# Mutating a nanobody against ribonuclease VapC

The target is ribonuclease VapC from Acidobacteriota, a member of a family best known as the toxins of bacterial toxin–antitoxin systems. The site is a mostly helical surface that mixes hydrophobic and charged side chains, and the binder is a nanobody of 114 residues.

Target sequence: MTSILIDSDILIEVSRGRDAGLVTKWDSLARSQAVLVCSPVTVAELWHGARPQEHKILEDLFAVIQCVPIDLEIGRRAGDYLRVFAKSHSVELGDALIAATASLHGLELWTRNRRHYPMKGLAFF

Starting nanobody: QVQLVESGGGLVQVGGSLRLSCVVSGSISSFALMGWYRQAPGKRREMVADITFFGTTYYAGSVKGRFTISRDNAKKTSYLQMNNVKPEDTGVYYCRLQNRNSYWGQGTQVTVSS

Computed backbone of the complex, before any changes:
Amino acid sequence: MTSILIDSDILIEVSRGRDAGLVTKWDSLARSQAVLVCSPVTVAELWHGARPQEHKILEDLFAVIQCVPIDLEIGRRAGDYLRVFAKSHSVELGDALIAATASLHGLELWTRNRRHYPMKGLAFF
Amino acid sequence: QVQLVESGGGLVQVGGSLRLSCVVSGSISSFALMGWYRQAPGKRREMVADITFFGTTYYAGSVKGRFTISRDNAKKTSYLQMNNVKPEDTGVYYCRLQNRNSYWGQGTQVTVSS
């Protein structure tokens, strides 16, 4: 069973349906055993950036994705990541929380911005 | 409060055609996978066809080339066009909607007679 943590850039493009490559990759998961998950950080980012006409499609998108809560252990790991990478790679709190979530839950991270995730041991989808 | 209502079932002669419809009501994601399953008496329920929000289709081998699934996202409706039907197509056809959970309709009987 493959669990995929999906970053905001991917979900935005899926919601808009304009990137044929992303649409094809998304559709390949429709019948798979993969579990699609996201972070509350990603939820906050999408709702912050959403235009009113996008609210319905985003609601629909999140209805097929499980949200992984941020707990103490994720917060601690994110803090450790920031200590190492915030200055050197401009890693922000959101990136660190997403990376920590992926690391601690053994998730494959689906993102278009791998440079935001310099942490060792992360698996990418 | 998700409800799936199938229609279009009935009696059809071998080699004939029949079109099934499934209307989804209630609050459900448009990204949900829509599909059709069937169950013959004494047999397990089997997949017939699936269709994604973006229109990618999948078919059981036994129906490929004869059946066509489609969907109208605005009407929250899926359709199963059954052409060149065979006796083995007889059974109860269930509409399926899948996101994080599976939702099923009540089923509609299709009977293929010679």
């Amino acid at each position: 069973m493959t669990s995929i943590l999906i970053d905001s850039d991917i979900l935005i493009e899926v919601s808009r349906g304009r990137d044929a490559g992303l649409v094809t990759k998304w559709d390949s998961l429709a019948r798979s055993q993969a579990v699609l998950v996201c972070s509350p950080v990603t939820v906050a980012e999408l709702w912050h950036g959403a235009r009113p006409q996008e609210h319905k499609i985003l609601e629909d998108l999140f209805a097929v994705i499980q949200c992984v809560p941020i707990d103490l252990e994720i917060g601690r790991r994110a803090g450790d990541y920031l200590r190492v990478f915030a200055k050197s790679h401009s890693v922000e709190l959101g990136d660190a929380l997403i990376a920590a979530t992926a690391s601690l839950h053994g998730l494959e991270l689906w993102t278009r911005n791998r440079r935001h995730y310099p942490m060792k041991g992360l698996a990418f989808f | 409060q998700v409800q799936l209502v199938e229609s279009g079932g009935g009696l059809v002669q071998v080699g004939g055609s029949l079109r099934l419809s499934c209307v989804v009501s209630g609050s459900i994601s448009s990204f949900a996978l829509m599909g059709w399953y069937r169950q013959a008496p004494g047999k397990r329920r089997e997949m017939v066809a699936d269709i994604t929000f973006f229109g990618t289709t999948y078919y059981a081998g036994s129906v490929k080339g004869r059946f066509t699934i489609s969907r109208d996202n605005a009407k929250k409706t899926s359709y199963l066009q059954m052409n060149n039907v065979k006796p083995e197509d007889t059974g109860v056809y269930y509409c399926r909607l899948q996101n994080r959970n599976s939702y099923w309709g009540q089923g509609t009987q299709v009977t293929v007679s010679s």

Residues are numbered sequentially along each chain, without an antibody numbering scheme. Every structure and binding effect described here is computed, and none is measured. Each variant is compared with the parent sequence, meaning the best design so far, and all mutations are in the binder.

## F31D

Phe31, in CDR1, lies against the target's Val14, Trp26, Ile57, Asp60, Leu61 and Val64. Following F31D, the predicted complex is far less stable, and the mutation is discarded. No reliable pose emerges. A carboxylate is probably costly to bury in this largely hydrophobic patch, especially beside the target's Asp60.

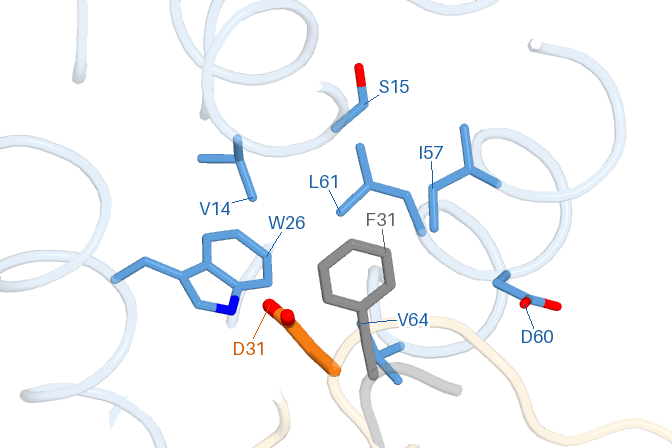
F31D laid onto the parent's pose near target Trp26, Ile57 and Leu61, with the old side chain gray, the new one orange and target residues blue. These views use one predicted model apiece and draw its polar contacts as dashes; some don't hold up in repeat predictions, and the text doesn't count them.

## S30L/F54G/Y58L

Ser30 hydrogen-bonds to target Asp60. In CDR2, Phe54 covers target Val14, Gly17, Val23, Trp26 and Asp27, while Tyr58 bonds to the backbone of target Asp27 and leans on target Arg31. This variant is one to drop, with much worse predicted binding. Its placement is uncertain. Losing hydroxyls and aromatic rings together could explain that, but no single mutation can be blamed.

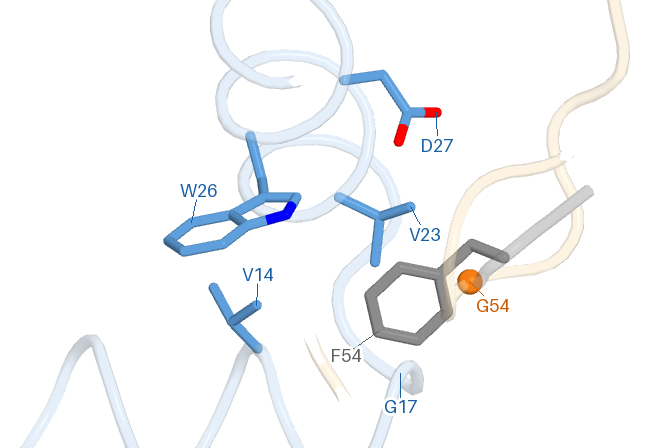
F54G beside target Val14, Val23 and Trp26.

## I28V/Q98K/N99T

Ile28 grazes target Lys56 and Asp60. In CDR3, Gln98 has no lasting partner and Asn99 rests on target Val64. It would seem that these mutations raise predicted affinity, and the variant becomes the parent sequence.

Val28 and Thr99 keep their predecessors' contacts, while Lys98 bonds to the backbone of target Ala30. The binder's Arg100 gains backbone bonds to target Phe62 and Ile65, though Tyr58 loses its bond to target Asp27. A better-seated CDR3 may account for the gain.

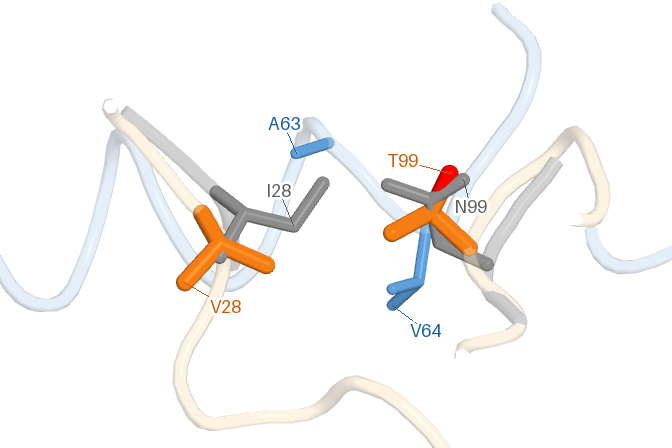
N99T and I28V, shown with target Ala63 and Val64.

## L33Y/F54Y/T99R

Leu33 brushes target Ala30 and Arg31, Phe54 covers the patch around target Trp26, and Thr99 touches target Val64. Following these mutations, the modelled complex is much less stable, so the parent stays.

Tyr33 meets target Arg31, and Arg99 still reaches target Val64. Tyr54 bonds to the backbone of target Val14 but no longer packs against Val14, Trp26 or Asp27. Its hydroxyl may displace the ring, although the other mutations could also contribute.

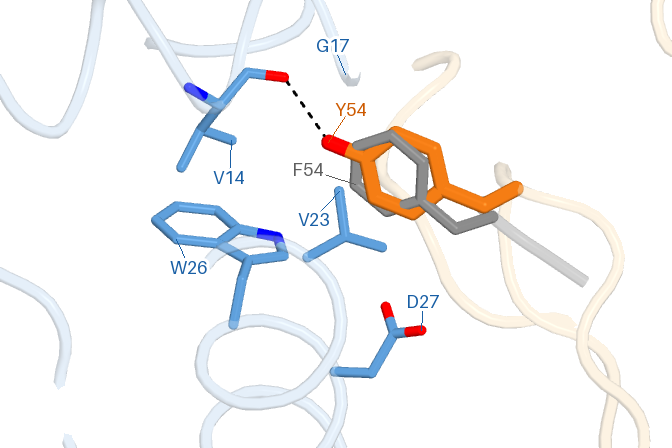
F54Y near target Val14, Gly17, Val23 and Trp26.

## S29D

Ser29 sits against target Asp60 and hydrogen-bonds to its backbone. The S29D variant is predicted to bind far worse and is dropped. It has no dependable pose, plausibly because the new carboxylate repels that of Asp60 and cannot donate the hydrogen bond.

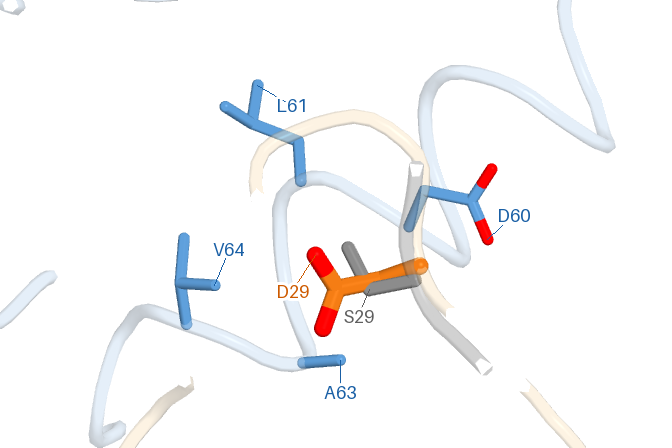
S29D beside target Asp60, Ala63 and Val64.

## T52F

Thr52 touches and hydrogen-bonds to target Asp27. It would seem that T52F leaves predicted affinity far lower, and the parent is retained. The binder cannot be placed with confidence. The ring removes a hydrogen-bond donor and is probably too bulky for this space.

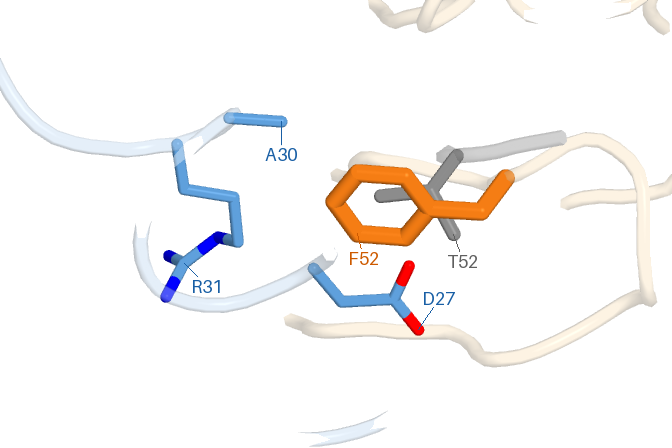
T52F near target Asp27, Ala30 and Arg31.

## T56D

Thr56 also hydrogen-bonds to target Asp27. Following T56D, the computed complex is about equally stable, and the mutation is not kept. Asp56 brings a like charge near Asp27, and Phe54 loses contact with target Gly17 and Asp27. These contacts do not explain why the change costs so little.

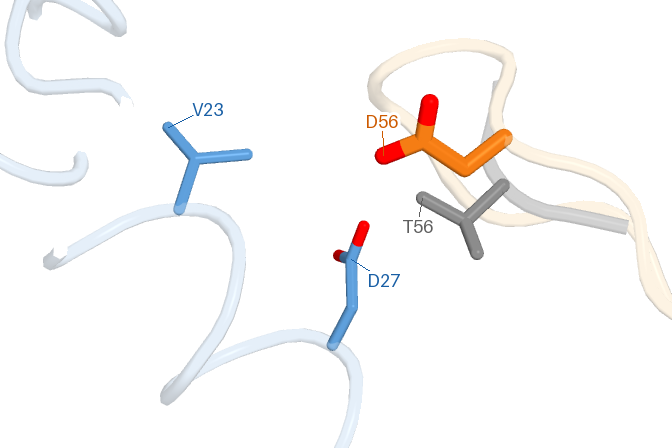
T56D beside target Val23 and Asp27.

## S27K/R100I

The binder's Ser27 has no steady partner. Arg100 lies along target Ala63 to Gln66 and bonds to the backbone of target Phe62, Ala63 and Ile65. This variant is a keeper, with better predicted binding, and becomes the parent sequence.

Lys27 finds no partner either, while Ile100 retains the packing without the hydrogen bonds. A branched hydrophobic side chain may suit this stretch without arginine's desolvation cost, but the two mutations are not tested separately.

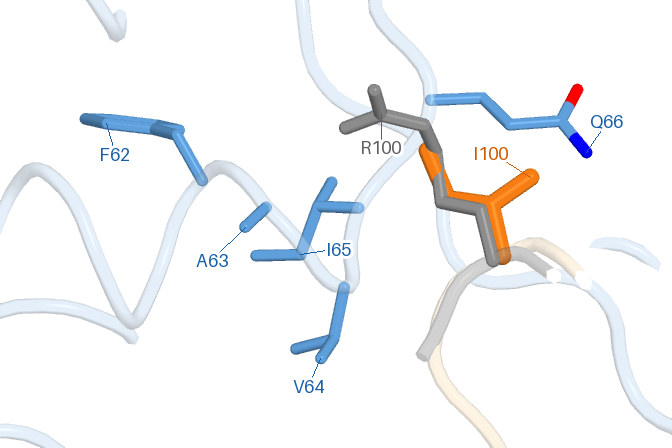
R100I along target Phe62 to Gln66.

## T99N

Thr99 rests on target Val64, and this mutation restores the starting residue. It would seem that T99N lowers predicted affinity, so threonine stays. Asn99 only skims target Ala63 and Val64. Threonine's methyl group probably fits this nonpolar surface better, which suggests that N99T contributed to the earlier gain.

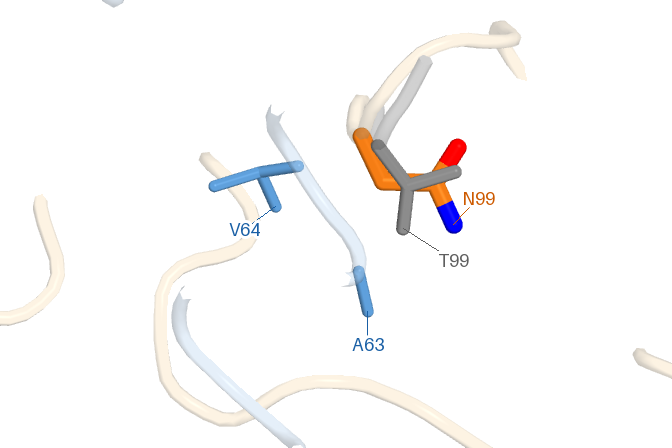
T99N beside target Ala63 and Val64.

## T56N

Thr56 still hydrogen-bonds to target Asp27. Following T56N, the predicted complex is more stable, and this becomes the parent sequence. Asn56 preserves the bond, and Tyr58 now bonds to Asp27 as well. Asparagine is close to aspartate in shape but is neutral and can donate hydrogen bonds, which may explain why it helps where T56D does not.

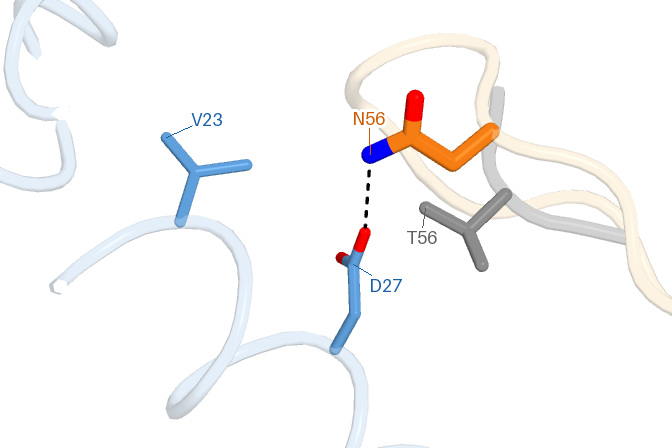
T56N near target Val23 and Asp27.

## F31W/L33A

Phe31 now contacts target Trp26, Ile57, Asp60, Leu61 and Val64, and Leu33 touches target Arg31. The variant is predicted to bind better and is kept as the parent sequence.

Trp31 extends to target Val14 and Ser15 and bonds to the backbone of target Ile57, while Ala33 settles on target Ala30. The binder's Asp50 and Thr52 gain packing against target Arg31, and Arg96 bonds to that residue's backbone. In exchange, Ser30, Lys98 and Thr99 give up some contacts. The indole may fill the patch more completely while alanine allows a closer approach, but neither effect is isolated.

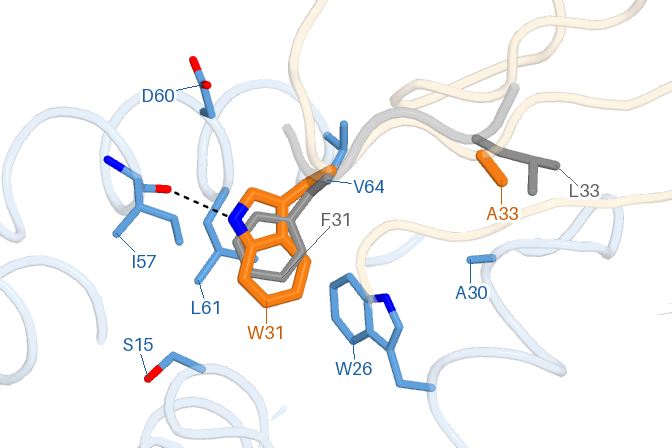
F31W and L33A with target Ser15, Trp26, Ala30, Ile57 and Leu61.

## W31F/Y58R

Trp31 fills the hydrophobic patch, and Tyr58 lies across target Asp27 and Arg31, bonding to the former. It would seem that this pair leaves predicted affinity much lower, and it is discarded.

Phe31 loses target Val14, Ser15 and the bond to Ile57. Arg58 puts a positive charge beside target Arg31, and the binder's Arg96 loses its backbone bonds. Since phenylalanine served in earlier parents, repulsion probably adds to the loss of packing.

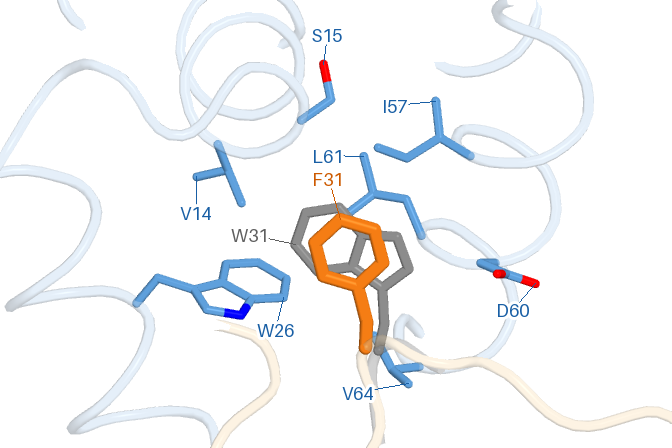
W31F among target Val14, Ser15, Trp26 and Ile57.

## I100V

Ile100 lies against target Val64, Ile65 and Gln66. Following I100V, modelled stability is essentially unchanged, and isoleucine stays. Valine reaches the same residues, so the extra carbon appears to matter little.

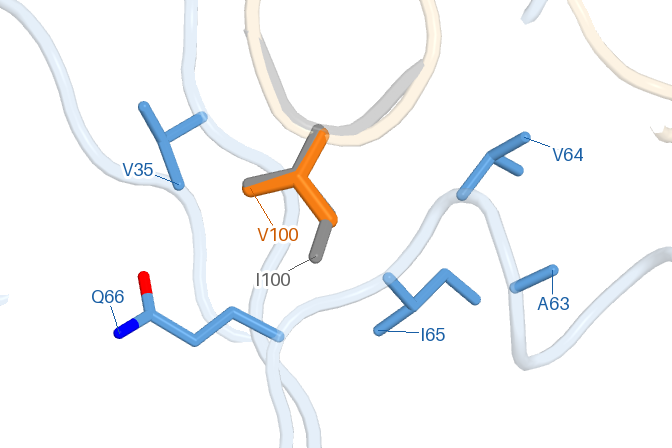
I100V beside target Val64, Ile65 and Gln66.

## S29N/Y58Q/R96V

Ser29 bonds to the backbone of target Asp60, Tyr58 spans target Asp27 and Arg31, and Arg96 bonds to the backbone of target Arg31 and Ser32. Predicted binding is far worse, making this a variant to drop. No trustworthy pose results. Separate polar anchors are altered at once, and their individual costs are unknown.

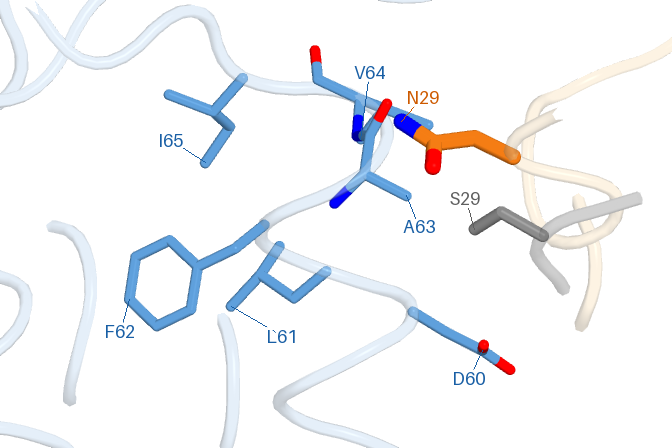
S29N laid onto the parent's pose near target Asp60, Ala63 and Val64.

## K98S

Lys98 now bonds to the backbone of target Ala34. It would seem that K98S lowers predicted affinity, so lysine stays. Ser98 bonds to the backbone of target Ala30 instead. Lysine's reach or charge may matter, though the contacts alone do not settle why.

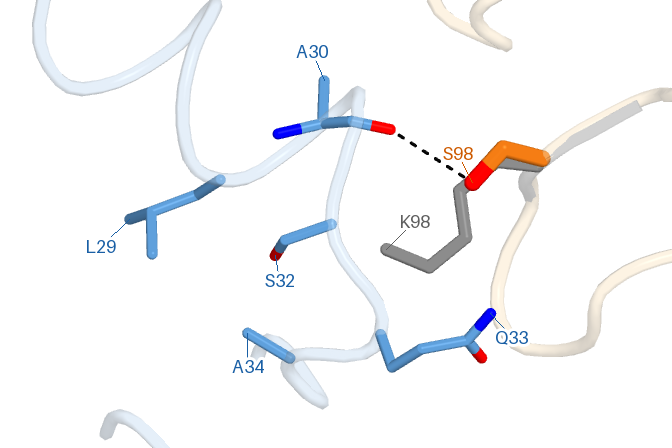
K98S near target Ala30, Ser32 and Ala34.

## S29G/A33D/N56T

Ser29 engages target Asp60, Ala33 touches target Ala30, and Asn56 bonds to target Asp27. Following these mutations, the predicted complex is far less stable, and the parent stands. The pose is unresolved. Threonine worked at position 56 before, so the missing serine hydroxyl or the charge against target Ala30 is a likelier cause.

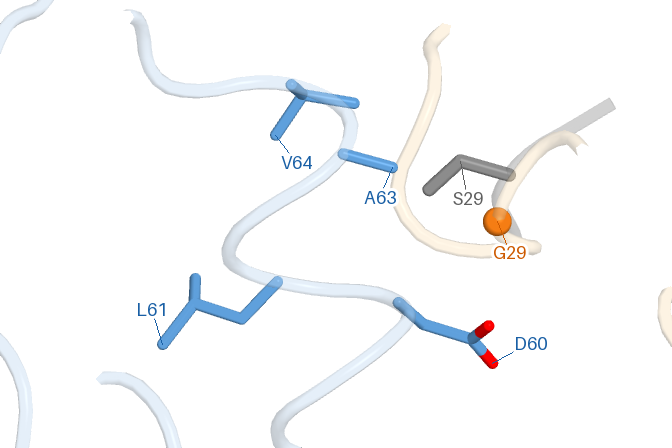
S29G beside target Asp60, Ala63 and Val64.

## F54Q/I100T

Phe54 covers target Val14, Gly17, Val23 and Trp26, and Ile100 lies along target Val64 to Gln66. This variant is dropped, as it is predicted to bind much worse. It yields no convincing pose. Both mutations make hydrophobic contacts more polar, and either could be responsible.

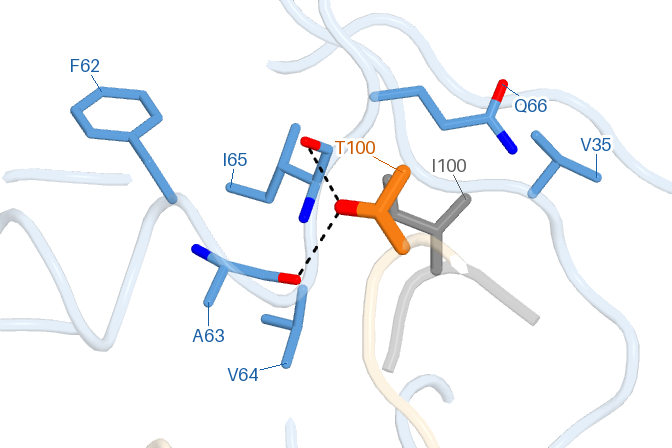
I100T near target Val64, Ile65 and Gln66.

## The final design

The best design is the one produced by F31W/L33A, carrying S27K/I28V/F31W/L33A/T56N/Q98K/N99T/R100I relative to the start. It is predicted to bind far better than the starting nanobody, with a confidently modelled interface.

Final nanobody: QVQLVESGGGLVQVGGSLRLSCVVSGKVSSWAAMGWYRQAPGKRREMVADITFFGNTYYAGSVKGRFTISRDNAKKTSYLQMNNVKPEDTGVYYCRLKTINSYWGQGTQVTVSS

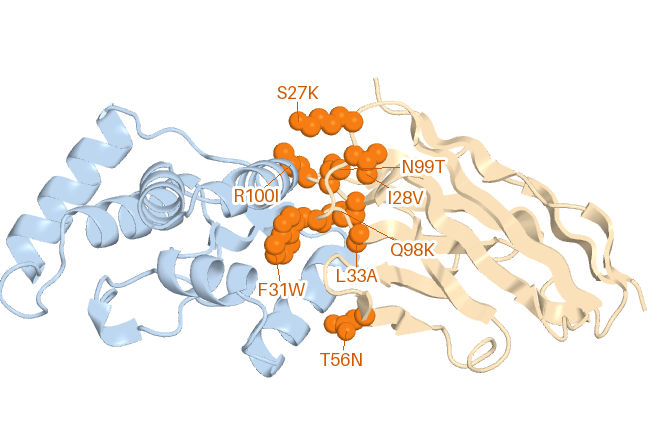
The final complex, with the target pale blue, the binder pale orange and side chains that differ from the start as orange spheres.

## What this target wants from a binder

The predictions favor aromatic rings on the hydrophobic surface around target Trp26: tryptophan at binder position 31, reaching Ile57, Leu61 and Val64, and phenylalanine at 54, over Val14 and Val23. Every variant replacing Phe54 fares badly, though each carries other mutations too.

Around this core, the predictions favor neutral hydrogen-bond donors facing the target's acids: binder Ser29 and Ser30 at Asp60, and binder Thr52, Asn56 and Tyr58 at Asp27. Binder Asp50 forms a salt bridge with target Arg31, and a small residue at 33 accompanies closer packing there. In CDR3, the favored design has Arg96 and Lys98 reaching the target backbone, threonine at 99, and isoleucine at 100, where valine does about as well.

The changes to avoid, according to the predictions, are aspartate at binder position 29 or 31, a bulky ring at 52, serine at 98 and, less certainly, a positive charge at 58 beside target Arg31.